# Mutating a minibinder against Cmr5

The target was the type III-B CRISPR module-associated protein Cmr5 from Pontiella sp.

Target sequence: MMQNLEQKRAAHALEMCRRFKFETKNKSDVVKPMTTMVLDCGMLPSMAFALDNSDRAHEEVFKAFIDYRGSKLSVKDYLEHLAKADAATLRTVTAEFMAYVRYLRRFANMKGA

Starting minibinder sequence: QPPLTAEELIEGYKDHLDYLKNPKKASPADAPDFRALRRANRAGDNRAIARILRRLLRRRRAR

This is the structural model for those sequences.
């Protein structure tokens, strides 16, 4: 039997969190504010911010999510893809991001992550 | 009408994020558009986002 959806999200997020290479910031200081930004502003402004930042940390979080979604697109191309989507699709993707990133946030808080 | 490019989104959202940090600094010409953009972003209304972002960008470049 397949793992349930939450187990799939958790397993994927754990693997990606272990791969993160944040130069000057701990993982929690990147992931936690990103969840607030997406809730307050939406996916498009949040992804645009990540792409404008010379620090790749925010971009790495979106890369992990895009990989979880099964997409091979870069963050830039995924942003353009979402900018073409209808409102229902964007709402679904946003909800999926929030459901996924909660595990990433949890693992980013763990010692030795 | 054409979809927004990543370049338009990055440039346009710089100004919008600055507005969200300090709304009182927005010019009277921009403030209504920033308020409408906030609503459009929350609604996922990409046609409205494209229209409003492009208007803001045109106004900025005309200064």
């Amino acid at each position: 039997m397949m793992q349930n959806l939450e187990q799939k999200r958790a397993a994927h997020a754990l693997e990606m969190c272990r791969r993160f290479k944040f130069e000057t910031k701990n993982k929690s200081d990147v992931v936690k504010p990103m969840t607030t930004m997406v809730l307050d502003c939406g996916m498009l402004p949040s992804m645009a911010f990540a792409l404008d930042n010379s620090d790749r940390a925010h971009e790495e979080v979106f890369k992990a999510f895009i990989d979880y979604r099964g997409s091979k697109l870069s963050v830039k191309d995924y942003l353009e893809h979402l900018a073409k989507a209808d409102a229902a699709t964007l709402r679904t993707v946003t909800a999926e991001f929030m459901a996924y990133v909660r595990y990433l946030r949890r693992f980013a808080n763990m010692k030795g992550a | 009408q054409p979809p927004l490019t990543a370049e338009e989104l990055i440039e346009g959202y710089k100004d919008h994020l600055d507005y969200l940090k300090n709304p009182k600094k927005a010019s009277p010409a921009d403030a209504p558009d920033f308020r409408a953009l906030r609503r459009a972003n929350r609604a996922g209304d990409n046609r409205a986002i494209a229209r409003i972002l492009r208007r803001l960008l045109r106004r900025r470049r005309a200064r």

All structures and effects on binding described here were computed, not measured.

## Design 1: Ile10Arg and Asn46Leu

The Ile10Arg and Asn46Leu mutant was predicted to have much lower affinity than the start, which remained the running best. The binder's Ile10 had rested against target Leu51 and Asp52, whereas arginine only grazed Asp52. Binder Asn46 had hydrogen-bonded to the target backbone at Leu82, Ala83 and Ala85. Leucine found nearby packing, but its hydrocarbon side chain could not replace those bonds.

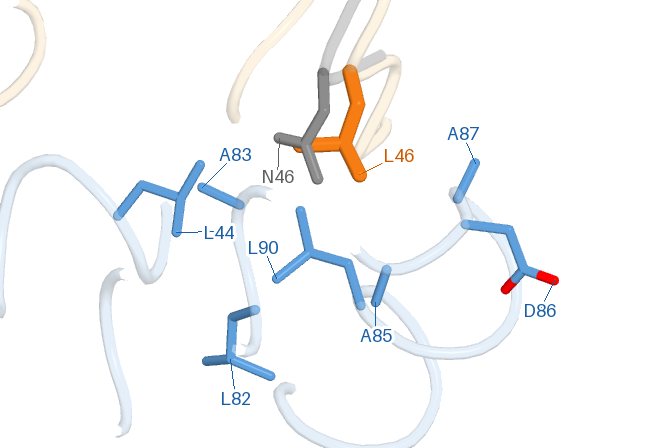
Asn46Leu near target Leu82, Ala83, Ala85 and Leu90, with the old side chain gray, the new one orange and target residues blue. In every panel, a dashed line is a polar contact in that particular model; some don't hold up in repeat predictions, and the text doesn't count them.

## Design 2: Leu20Gln and Arg42Pro

Leu20Gln with Arg42Pro was modelled as a probably neutral change and was not kept. Binder position 20 only skimmed the target with either side chain. Proline gave up the hydrogen bond from binder Arg42 to the backbone of target Asp40, which suggested that this bond was dispensable.

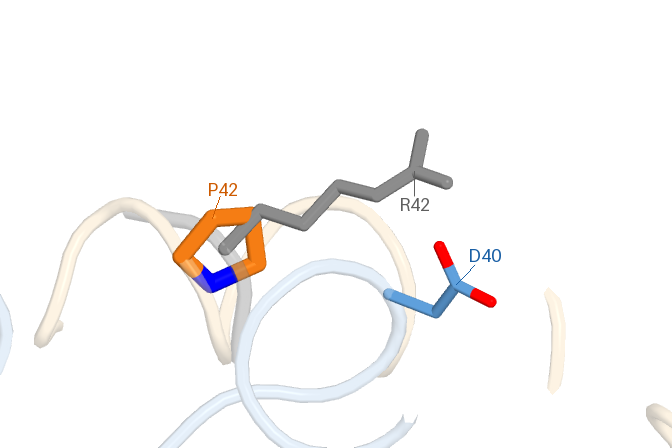
Arg42Pro beside target Asp40.

## Design 3: Ala43Met and Ile49Val

Where Ala43Met and Ile49Val were made, predicted affinity was roughly preserved, and the running best stayed in place. Methionine, despite its length, brushed target Ala87 just as alanine had. The shorter valine lost a faint contact with target Leu44. Neither original residue had been closely engaged, which may explain the indifference.

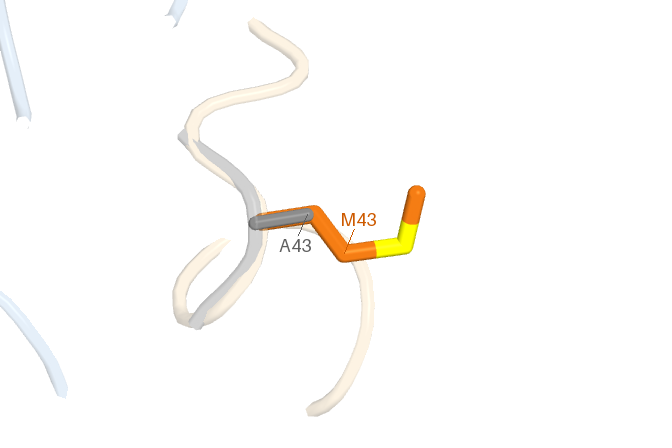
Ala43Met, with no target residue near enough to be drawn.

## Design 4: Tyr13Trp and Asn41Ser

Computed binding for the Tyr13Trp and Asn41Ser variant showed a loss relative to the running best. Binder Tyr13 had lain across a nonpolar patch formed by target Leu44, Pro45 and Ala48, and the larger tryptophan no longer engaged Leu44. Serine kept the asparagine's contact with target Pro45 and added a hydrogen bond to the backbone of Cys41, but the pair still did worse.

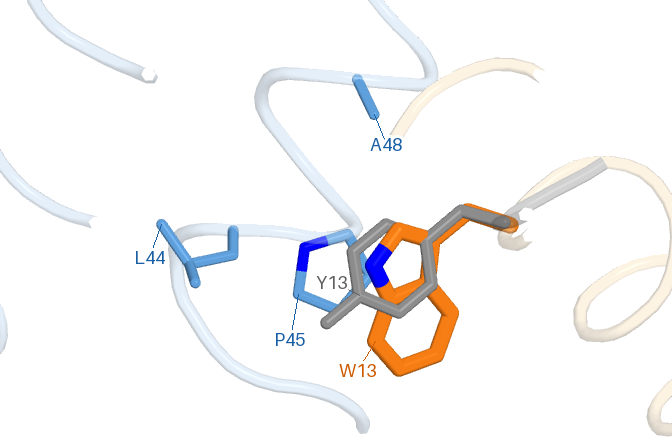
Tyr13Trp against target Leu44, Pro45 and Ala48.

## Design 5: Leu4Met and Ile10Phe

The prediction classed Leu4Met with Ile10Phe as strongly affinity-reducing. Binder Leu4 had sat lightly by target Glu80 and Ala83, and Ile10 against target Leu51 and Asp52. The mutant could not be placed reliably on the target, so its contacts were unknown. A rigid ring may have been too bulky for the isoleucine's site.

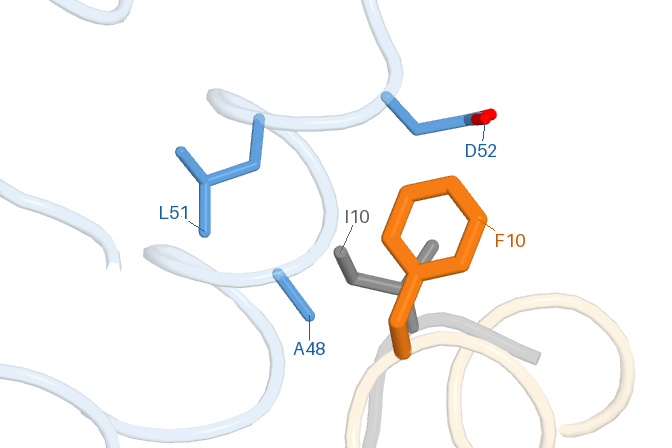
Ile10Phe near target Ala48, Leu51 and Asp52.

## Design 6: Asn41His and Arg42Leu

Asn41His with Arg42Leu was expected to make a far worse binder. Histidine retained the contact with target Pro45 and also reached Leu44, while leucine lost the arginine's hydrogen bond to target Asp40. Design 2 had shed that bond without evident cost, so suspicion fell more on the histidine, although its contacts did not reveal a defect.

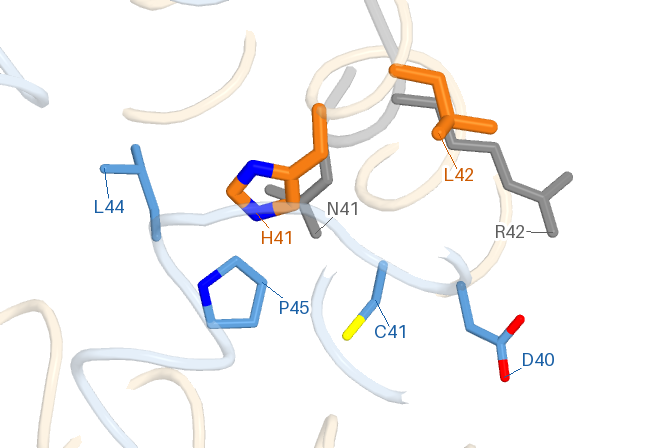
Asn41His and Arg42Leu with target Asp40, Cys41, Leu44 and Pro45.

## Design 7: Leu4Arg and Ile49Trp

With Leu4Arg and Ile49Trp in place, modelled affinity fell steeply. Both original residues had made only glancing contacts, the leucine with target Glu80 and Ala83 and the isoleucine with target Leu44. No trustworthy bound arrangement emerged for the mutant. Since valine had been tolerated at binder position 49, crowding by tryptophan was plausible, though the new charge could also have contributed.

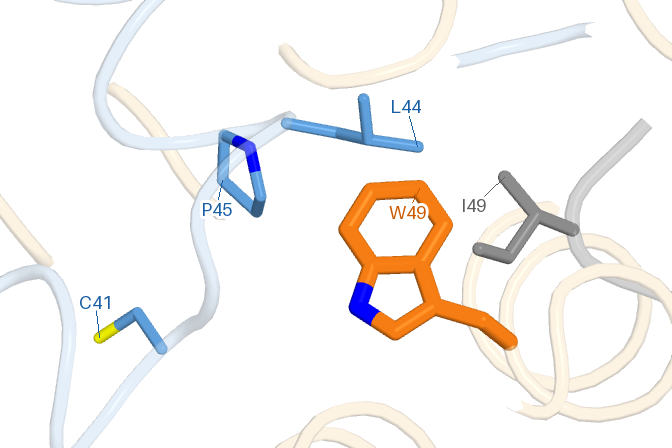
Ile49Trp near target Cys41, Leu44 and Pro45.

## Design 8: Leu9Met and Tyr13Leu

For the Leu9Met and Tyr13Leu variant, predicted binding came out far below the running best. Binder Leu9 had leaned on target Leu79, and Tyr13 had covered target Leu44, Pro45 and Ala48. The mutant's placement was too uncertain to interpret. Reshaping both hydrophobic contacts at once may have unseated the binder's first helix.

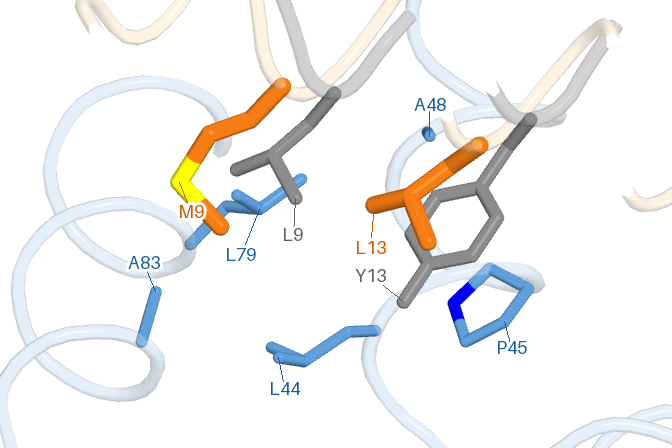
Tyr13Leu and Leu9Met with target Leu44, Pro45, Ala48 and Leu79.

## Design 9: Leu4Ile and Leu17Ile

The Leu4Ile and Leu17Ile mutant was computed to be affinity-neutral and was not carried forward. Binder Ile4 stayed at the fringe, near target Glu80 and Ala83, and Ile17 met target Phe49 as leucine had. Moving a branch while keeping size and hydrophobicity seemed acceptable at both sites.

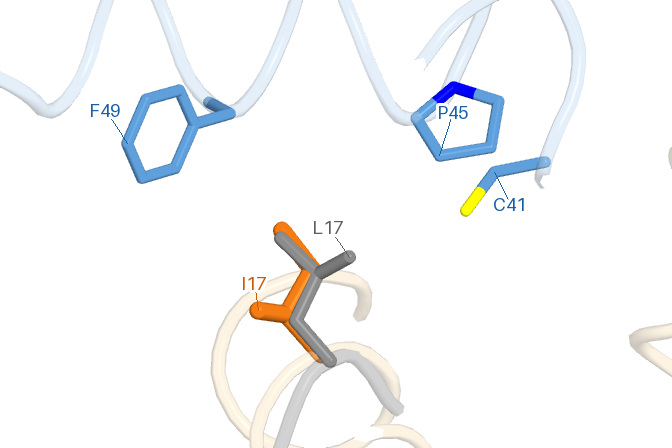
Leu17Ile beside target Cys41, Pro45 and Phe49.

## Design 10: Ile10Arg and Tyr13Phe

Ile10Arg with Tyr13Phe was, by prediction, probably a worse binder. This time arginine lay against target Leu51 and Asp52 and formed a salt bridge with the latter, but binder Lys14 lost its own bridge to that aspartate. The charge pair had therefore only changed hands. Phenylalanine kept the tyrosine's packing partners, and any cost of removing the hydroxyl could not be separated from the arginine's effect.

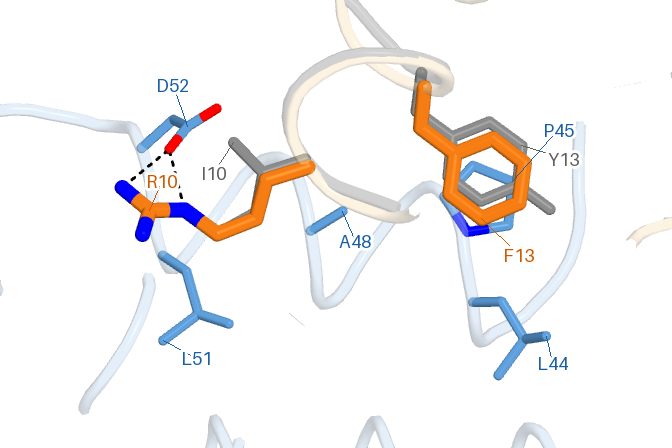
Tyr13Phe and Ile10Arg with target Leu44, Pro45, Ala48, Leu51 and Asp52.

## Design 11: Ile10Tyr and Leu17Val

Where Ile10Tyr and Leu17Val were introduced, expected affinity dropped sharply. Tyrosine kept target Leu51 but exchanged Asp52 for Lys76 and Leu79, and valine touched target Ala48 as well as Phe49. Binder Leu9 and His16 gained contacts, but Ala6 lost its packing against target Lys76 and its backbone hydrogen bond to Glu80. The ring may have shifted the start of the binder's helix, at a cost that extra contacts did not repay.

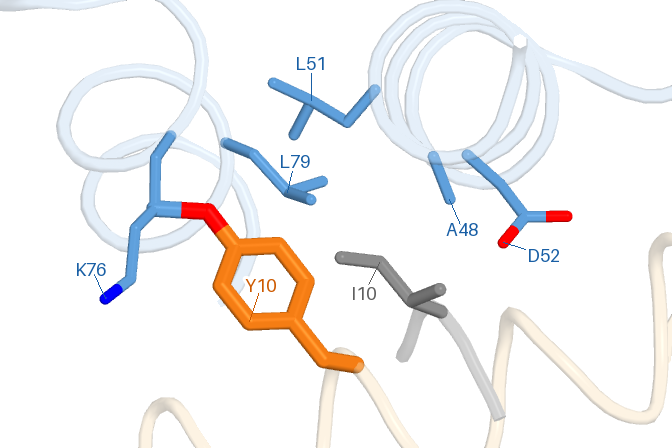
Ile10Tyr among target Leu51, Asp52, Lys76 and Leu79.

## Design 12: Pro3Asn and Asn46Trp

Modelled binding for the Pro3Asn and Asn46Trp variant showed a large loss against the running best. Binder Pro3 had rested on target Lys84, and Asn46 had bonded to the neighbouring target backbone. No dependable complex was obtained, so the cause remained uncertain, but tryptophan was an unlikely fit for a site occupied by a compact polar group.

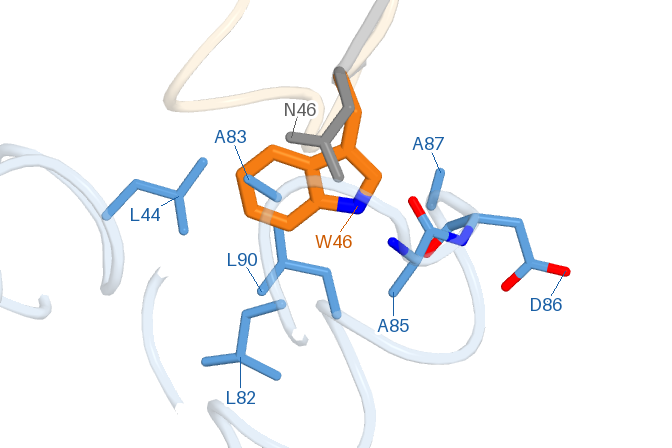
Asn46Trp, laid onto the earlier design's pose, near target Leu82, Ala83, Ala85 and Leu90.

## Design 13: Glu7Asp and Asn46Ser

Glu7Asp with Asn46Ser was predicted to enhance affinity, and this design became the running best. Binder Glu7 had made no lasting contact, whereas the shorter aspartate formed a salt bridge with target Lys76. Serine hydrogen-bonded to the target loop backbone at Ala85 and Ala87, giving up the asparagine's bonds to Leu82 and Ala83.

Elsewhere, binder Leu9 gained contact with target Ala83, binder Ile49 settled against target Leu44, and the backbone of binder Ala43 bonded to target Arg91. A smaller polar residue may have let the binder sit closer, but neither mutation was tested alone.

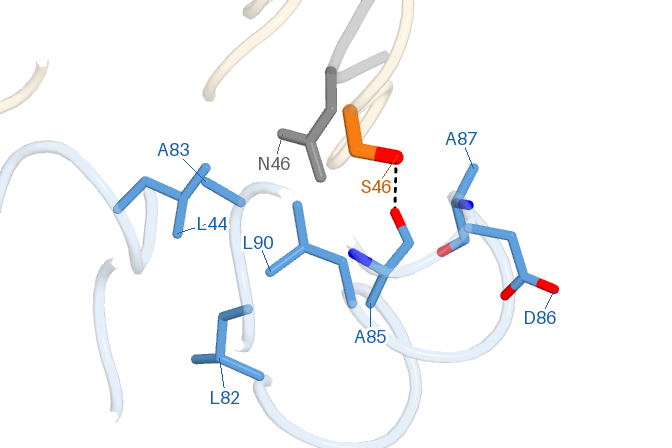
Asn46Ser beside target Ala83, Ala85, Asp86 and Ala87.

## Design 14: Asn41Ala and Gly44Gln

Asn41Ala with Gly44Gln was modelled as probably a worse binder than the new running best. Alanine lost the asparagine's packing against target Pro45. Glutamine pressed on target Arg91, which glycine had only grazed, but the hydrogen bonds from binder Ala43 to target Arg91 and from binder Arg42 to target Asp40 disappeared. Replacing a flexible glycine may have distorted the binder's loop, and added contacts along its first helix did not compensate.

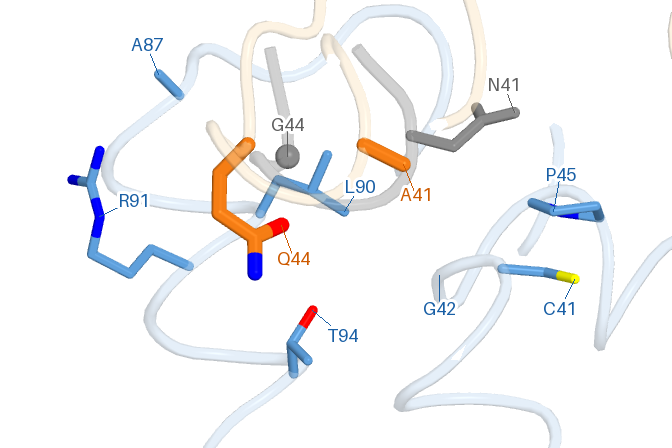
Gly44Gln and Asn41Ala with target Cys41, Pro45, Ala87 and Arg91.

## Design 15: Leu9Ile and Tyr13Ser

Once Leu9Ile and Tyr13Ser were made, computed affinity declined steeply. Isoleucine kept target Leu79 and traded Ala83 for Leu44. Serine reached only Pro45 of the target patch that tyrosine had covered, and binder Asn41, Arg42 and Ile49 also lost contacts. Although the first helix gained others, the pattern suggested that the ring helped seat the wider interface.

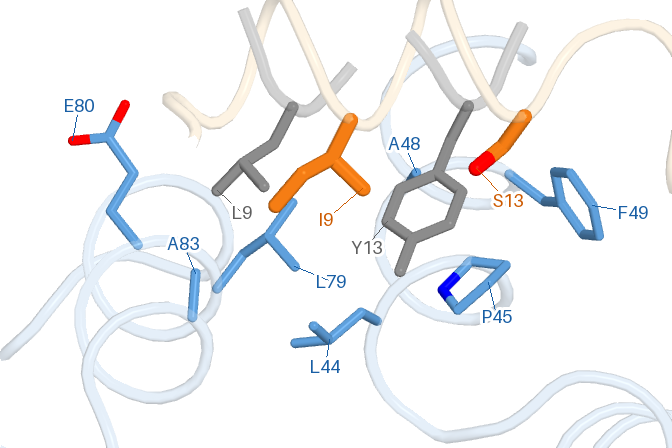
Leu9Ile and Tyr13Ser with target Leu44, Pro45, Ala48, Leu79 and Ala83.

## Design 16: Lys14Asn and Asp45Glu

Predicted binding for the Lys14Asn and Asp45Glu variant was about level with the running best, and neither mutation was kept. Asparagine replaced the lysine's salt bridge to target Asp52 with a hydrogen bond and packing. Glutamate formed a new salt bridge with target Arg91, while binder Ser46 lost its bond to target Ala87. These exchanges may have cancelled out.

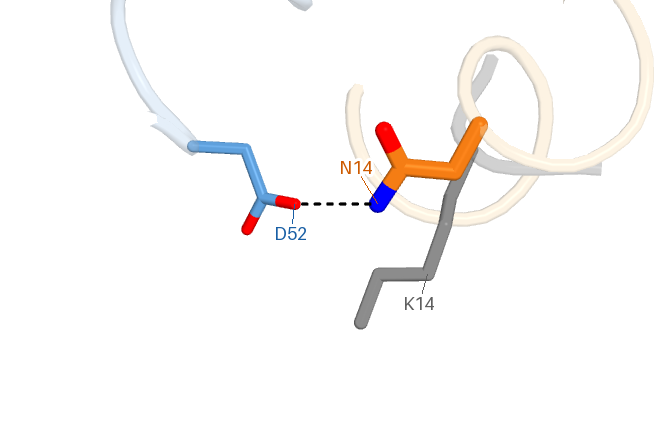
Lys14Asn beside target Asp52.

## Design 17: Arg38Phe and Ile52Leu

The Arg38Phe and Ile52Leu mutant was classed as affinity-enhancing in the prediction and became the running best. Neither original residue had held a steady contact with the target. Phenylalanine merely brushed target Asp40 and leucine stayed out of contact, although binder Ser46 gained packing against target Asp86. These small changes did not readily explain the gain. Better packing within the binder was one possibility.

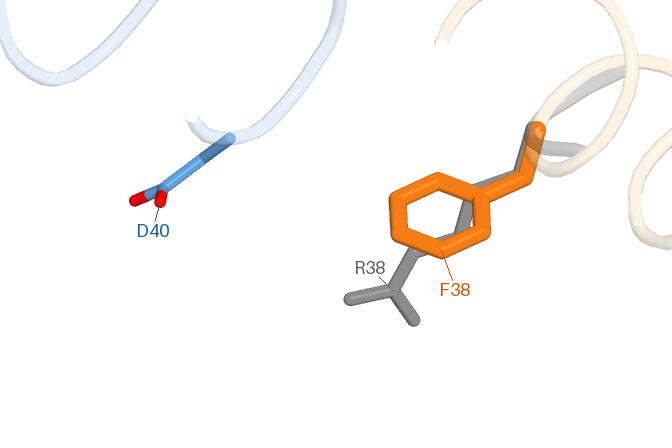
Arg38Phe near target Asp40.

## Design 18: Leu17Val and Leu20Ser

Leu17Val with Leu20Ser was expected to bind far worse than the running best. Binder Leu17 had nestled against target Phe49, which the shorter valine scarcely reached. Serine, like the leucine it replaced, only skimmed target Cys41. Binder Ala43 also lost its bond to target Arg91, and Ser46 its packing against target Asp86. Reduced reach may have mattered, but valine had kept the phenylalanine contact in Design 11, so the serine could not be excused.

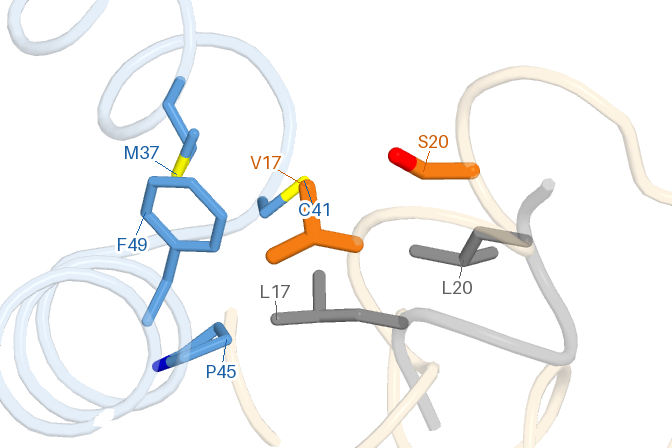
Leu17Val and Leu20Ser with target Met37, Cys41, Pro45 and Phe49.

## The resulting binder

The best overall was Design 17, which carried Glu7Asp, Arg38Phe, Asn46Ser and Ile52Leu. It was predicted to bind far better than the start, and its interface was modelled with confidence.

Final sequence: QPPLTADELIEGYKDHLDYLKNPKKASPADAPDFRALFRANRAGDSRAIARLLRRLLRRRRAR

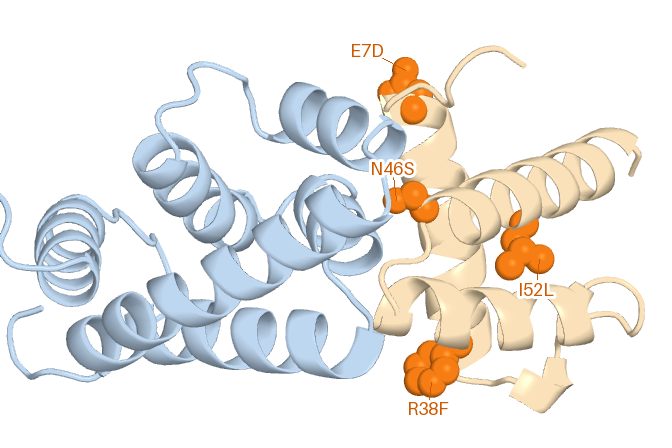
The whole final complex, with the target pale blue, the binder pale orange and the side chains that differ from the start as orange spheres.

## What the predictions favored for Cmr5

Because mutations came in pairs, preferences at single positions remained inferences. Along the binder's first helix, the predictions favored closely fitted hydrophobic residues: Leu9 against target Leu79 and Ala83, Ile10 against target Leu51 and Asp52, Tyr13 across target Leu44, Pro45 and Ala48, and leucine or isoleucine at position 17 against target Phe49. Binder Pro3, Asn41 and Ile49 extended the packing to target Lys84, Pro45 and Leu44, respectively.

Around this core, they favored short polar side chains, with binder Asp7 paired with target Lys76 and binder Ser46 bonded to the target backbone from Ala85 to Ala87. The backbones of binder Ala6 and Ala43 bonded to target Glu80 and Arg91, respectively. Binder Phe38 and Leu52 were favored together despite little direct contact, whereas the charges on binder Lys14 and Arg42 appeared replaceable.

The binder changes to avoid were those seen in designs with predicted losses, chiefly aromatic residues or arginine at position 10, replacements for Leu9, Tyr13 or Asn41, valine at 17, glutamine for Gly44, large hydrophobic residues at 46 and tryptophan at 49. Several such designs gained contacts and still fared worse, so preserving the fit of the whole interface seemed to matter more than adding a local interaction.